Scientist: The target is a DUF1257 domain-containing protein from a Deltaproteobacteria bacterium: MSKIVTIQTEFRDGVVLKDTLESLGYRVEEEGENALSARKGRATLLTFRRRSSGTFETLVDIERSHNDTLDEIKQRYAMLKILEETEKAGFSCVKQEVDGERNLKLVVRKWQAA

The starting minibinder is: MSSLEKLAKISLKILKSEEGDITFDIDFKNNEIEAEREFTDEDGDKYVYRVLIRLEGDDIISEPEKPKKIN

Where do they meet?

Colleague: All structures and effects here come from computer predictions of the interface, not from measurements. The binder's first strand pairs with the target strand running from Leu104 to Val108, while its first helix lies against the target helix carrying Lys81, Ile82, Glu85 and Thr86.

Scientist: Take each binder substitution against the parent sequence, meaning the best design so far. What does leucine in place of Glu19 do?

Colleague: It is predicted to diminish binding sharply. Glu19, in the loop before the first strand, rests against target Gln112. The variant has no reliably modelled complex, so the cause is unclear.

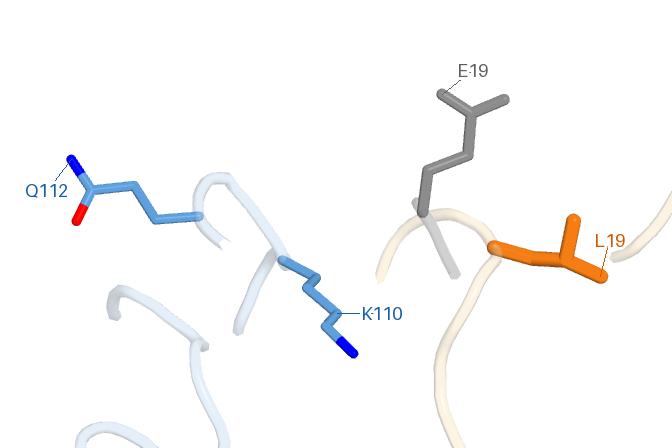
Leucine (orange) in place of Glu19 (gray), with target Lys110 and Gln112 (blue). Dashes in these pictures mark polar contacts in a single prediction; some don't hold up in repeat predictions, and the text doesn't count them.

Scientist: And tryptophan in place of Gly20?

Colleague: Predicted binding falls steeply. This loop glycine makes a backbone hydrogen bond with target Lys110. The variant cannot be placed with confidence; perhaps the loop needs glycine's flexibility or small size.

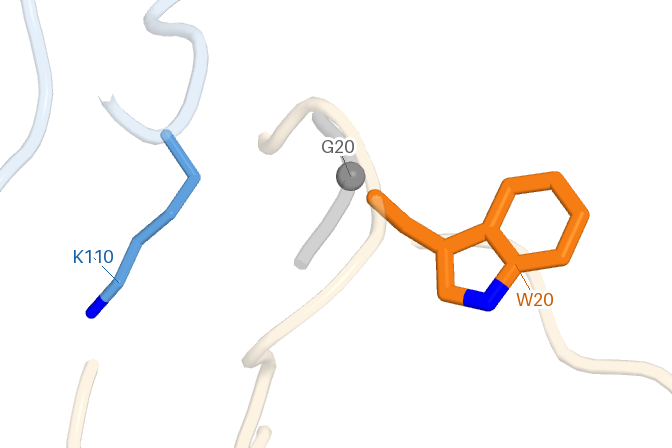
Tryptophan in place of Gly20, with target Lys110.

Scientist: What about glutamate in place of Phe28?

Colleague: That is predicted to diminish binding greatly. Just past the first strand, Phe28 lies against target Gln75, Arg102 and Leu104, and its backbone bonds to that arginine. No dependable arrangement emerges with glutamate, whose charge probably suits this partly nonpolar patch poorly.

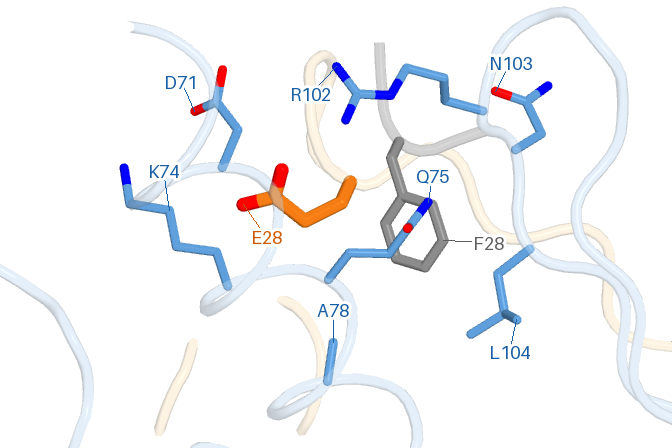
Glutamate in place of Phe28, with target Gln75, Arg102 and Leu104.

Scientist: Proline in place of Glu5, early in the first helix?

Colleague: This substitution is predicted to boost binding, and it enters the parent sequence. Glu5 touches target Lys81 but also sits against the like-charged target Glu85. Proline keeps the lysine contact and reaches target Ile82, plausibly trading repulsion for nonpolar packing in a first turn, where helices tolerate it. Binder Ser2 and Ile26 gain contacts, while Leu4 and Lys9 lose some.

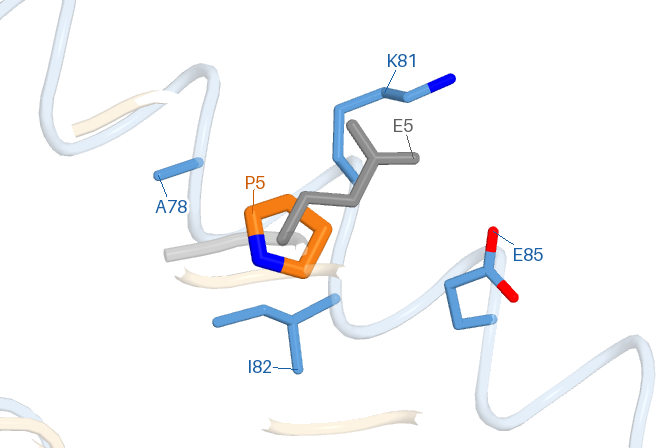
Proline in place of Glu5, with target Lys81, Ile82 and Glu85.

Scientist: How does glycine in place of Ser17 fare?

Colleague: Predicted binding is about the same, so serine stays. This loop residue only grazes target Phe91 and Lys110, and glycine still brushes the lysine, so there seems little to lose.

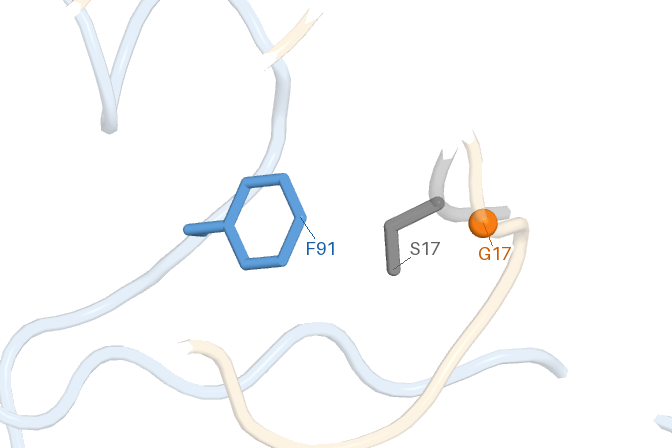
Glycine in place of Ser17, with target Phe91.

Scientist: And leucine in place of Phe28?

Colleague: Binding is expected to hold steady, and phenylalanine is kept. Leucine preserves the backbone bond and the contacts with target Gln75, Arg102 and Leu104. Hydrophobic bulk apparently matters more here than an aromatic ring.

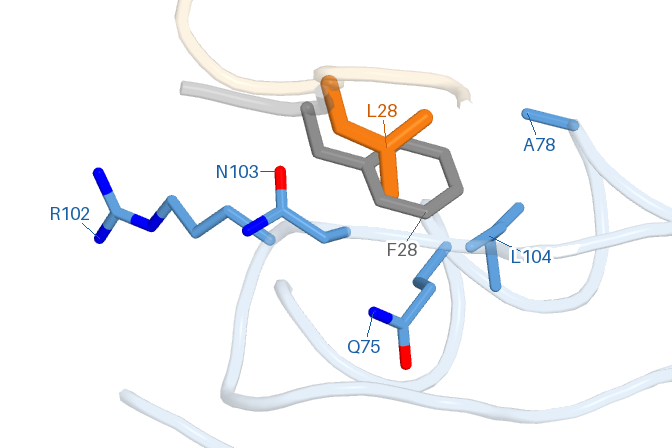
Leucine in place of Phe28, with target Gln75, Arg102 and Leu104.

Scientist: What happens with leucine in place of Ala8?

Colleague: It is predicted to diminish binding. From the first helix, alanine touches target Ile82, and leucine also reaches target Thr86. Binder Phe28 gains contacts too, but Glu19 leaves target Gln112, and Gly20 and Ser2 lose hydrogen bonds. The added bulk may shift the whole binder.

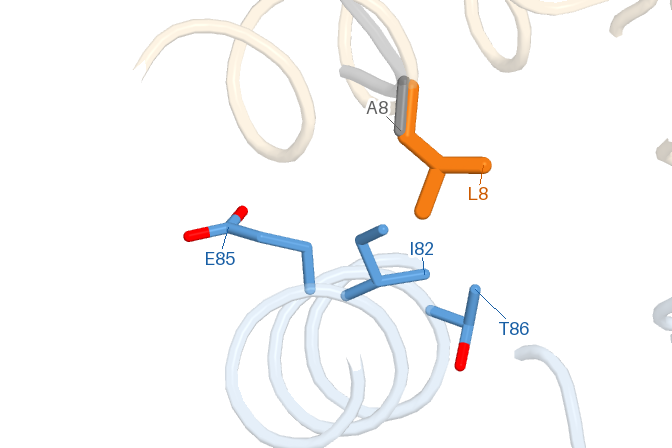
Leucine in place of Ala8, with target Ile82, Glu85 and Thr86.

Scientist: Glutamine in place of Ile22, on the first strand?

Colleague: Diminished binding is the prediction. The backbone bond to target Val108 survives, but this side chain's contact with target Phe91 goes, although binder Ser17 now meets that ring. A polar amide is probably a poorer partner for it than isoleucine.

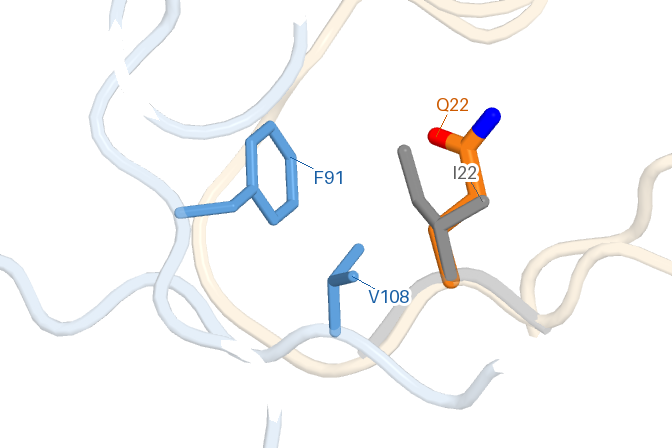
Glutamine in place of Ile22, with target Phe91 and Val108.

Scientist: And tyrosine in place of Ile26?

Colleague: The variant is predicted to bind far more weakly. Ile26 pairs its backbone with the target strand and nestles among target Ile82, Leu104 and Leu106. Tyrosine yields no trustworthy complex, and may be too large or polar for that cluster.

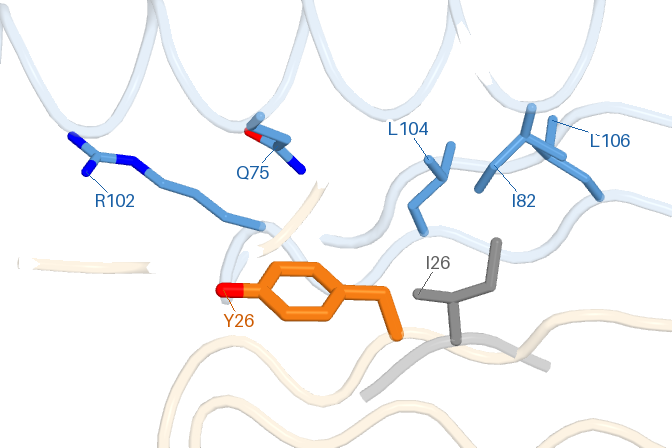
Tyrosine in place of Ile26, with target Ile82, Leu104 and Leu106.

Scientist: What about histidine in place of Phe28?

Colleague: It is predicted to diminish binding severely. Histidine still touches target Gln75 and Arg102 but loses target Leu104, and its hydrogen bonding moves to target Asn103. Packing also rearranges around binder Pro5, Phe24 and Ile26. Together with glutamate and leucine, this suggests the position needs a hydrophobic side chain.

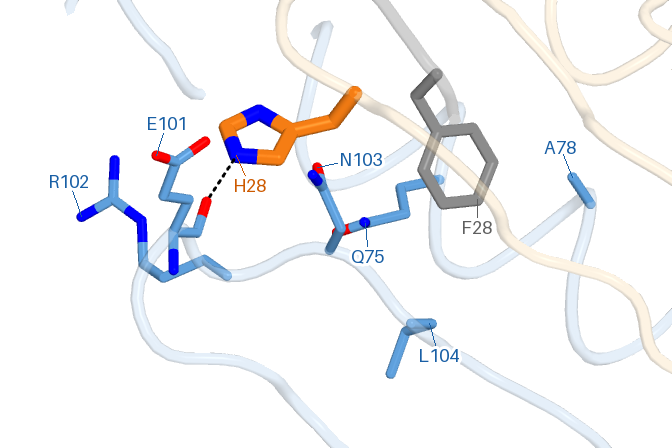
Histidine in place of Phe28, with target Gln75, Arg102, Asn103 and Leu104.

Scientist: Glutamate in place of Met1?

Colleague: A large loss of binding is predicted, with no reliable placement of the binder. The terminal methionine only skims target Glu10, Lys74, Gln75 and Ala78, so its contacts don't explain so big an effect.

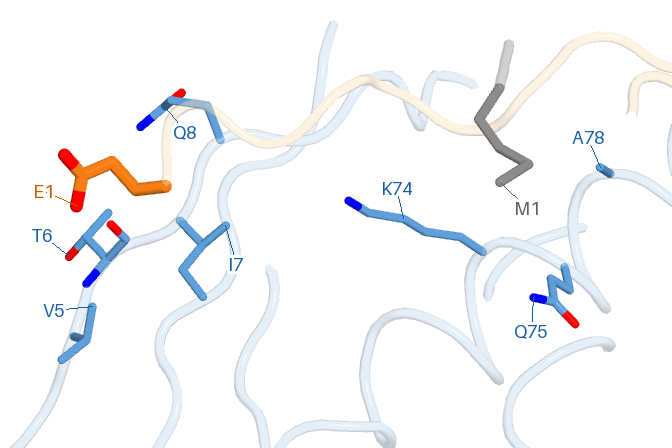
Glutamate in place of Met1, overlaid on the parent's pose, with target Lys74, Gln75 and Ala78.

Scientist: How about valine in place of Thr23?

Colleague: Valine is predicted to boost binding and is carried forward. In the parent sequence, threonine rests on target Lys105 alone, whereas valine also meets target Val107. Exchanging a hydroxyl for a methyl keeps the branched shape that strands favor and likely suits that nonpolar neighbor better.

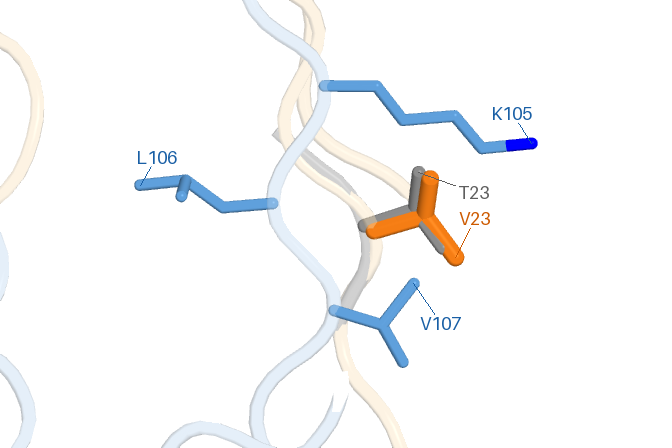
Valine in place of Thr23, with target Lys105, Leu106 and Val107.

Scientist: And asparagine in place of Asp25?

Colleague: No real change in binding is predicted, so aspartate remains. Either residue at this strand position makes only glancing contact with target Leu104 and Lys105.

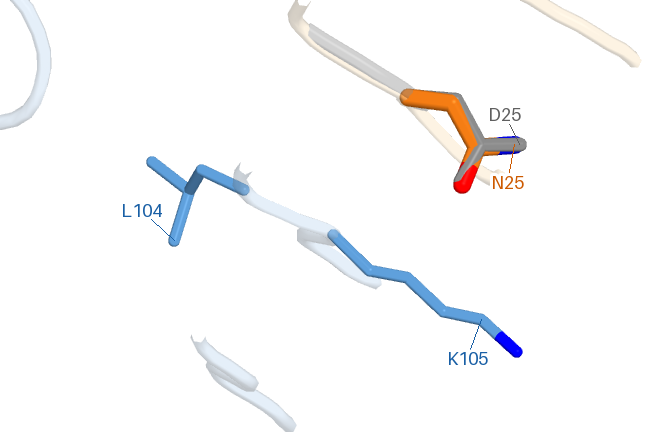
Asparagine in place of Asp25, with target Leu104 and Lys105.

Scientist: What does aspartate in place of Ala8 do?

Colleague: It is expected to diminish binding drastically, and the variant's position on the target is uncertain. Burying a charge where alanine meets target Ile82 would be costly. Given the leucine result, this spot seems to need something both small and nonpolar.

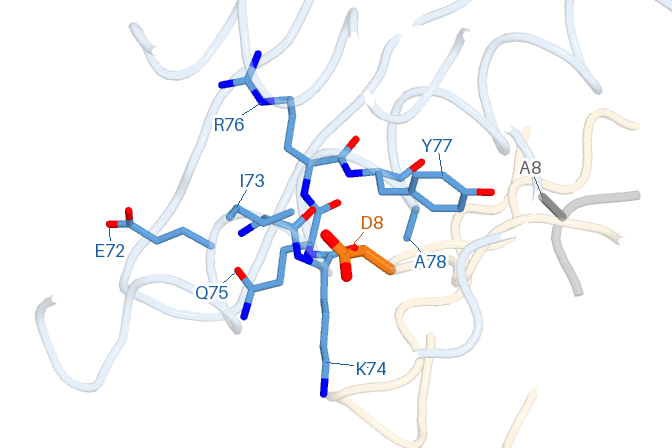
Aspartate in place of Ala8, overlaid on the parent's pose, with target Glu72 through Ala78.

Scientist: Phenylalanine in place of Ser2, just before the first helix?

Colleague: A boost in binding is predicted, and this variant becomes the parent sequence. Serine touches and hydrogen-bonds to target Glu10. Phenylalanine gives up the bond but spreads across target Glu10, Phe11, Lys74 and Tyr77. That broader, partly aromatic packing probably outweighs the loss.

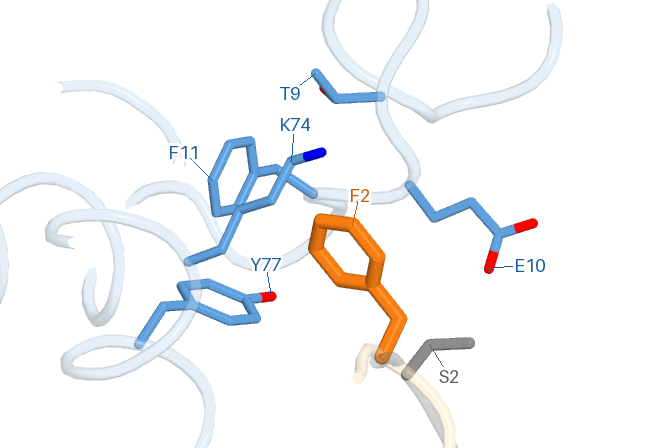
Phenylalanine in place of Ser2, with target Glu10, Phe11, Lys74 and Tyr77.

Scientist: And leucine in place of Phe24?

Colleague: Predicted binding hardly moves, so phenylalanine stays. Leucine keeps the strand's backbone bond to target Leu106 but loses the ring's packing against target Thr86, Leu106 and Val108. Binder Gly20 and Val23 lose contacts as well, though gains at Ile22 and Phe28 may compensate.

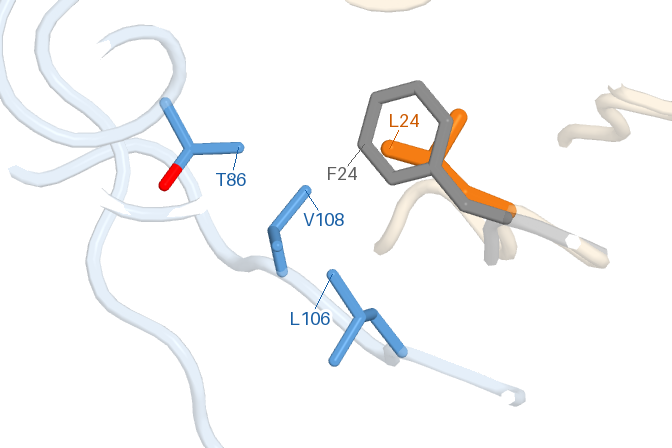
Leucine in place of Phe24, with target Thr86, Leu106 and Val108.

Scientist: What about asparagine in place of Asp25 in this parent sequence?

Colleague: Again, binding is predicted to be essentially unchanged, and aspartate is retained. Contact with target Leu104 and Lys105 stays marginal, suggesting the charge contributes little.

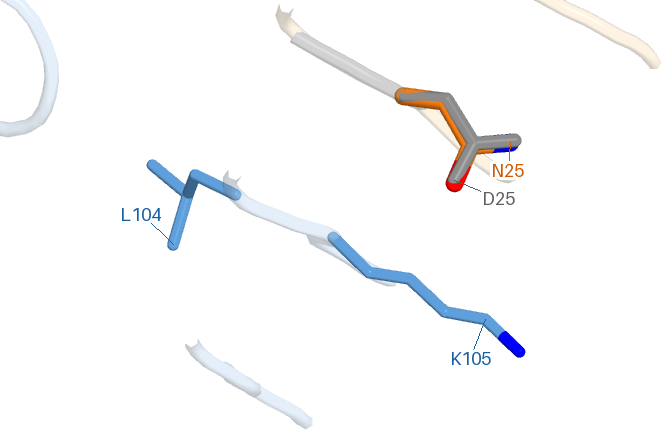
Asparagine in place of Asp25, with target Leu104 and Lys105.

Scientist: Which design comes out best overall?

Colleague: The one combining Phe2, Pro5 and Val23, which has a confidently modelled interface and is predicted to bind far better than the start. Its sequence is: MFSLPKLAKISLKILKSEEGDIVFDIDFKNNEIEAEREFTDEDGDKYVYRVLIRLEGDDIISEPEKPKKIN

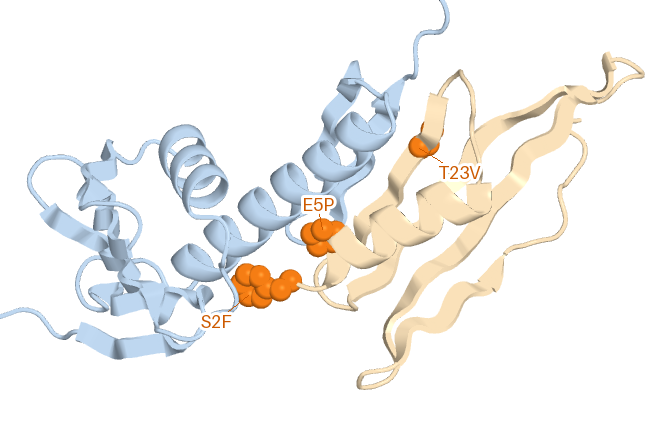
The final complex, with the target pale blue, the binder pale orange and the side chains that differ from the start as orange spheres.

Scientist: So what does this target want from a binder?

Colleague: The predictions favor a strand that pairs with the target's backbone and carries hydrophobic side chains: Ile22 against target Phe91, Val23 against target Val107, and Ile26 among target Ile82, Leu104 and Leu106. Phenylalanine or leucine serves at binder positions 24 and 28. Along the target helix, they favor phenylalanine at binder position 2, proline over glutamate at 5, and a small, nonpolar alanine at 8. Binder positions 17 and 25 tolerate the modest substitutions tried.

They argue against polar replacements at 22 and 28, tyrosine at 26, and bulk or negative charge at 8. They also favor keeping the binder's Met1, Glu19 and Gly20, though each case rests on one substitution and the reasons remain uncertain.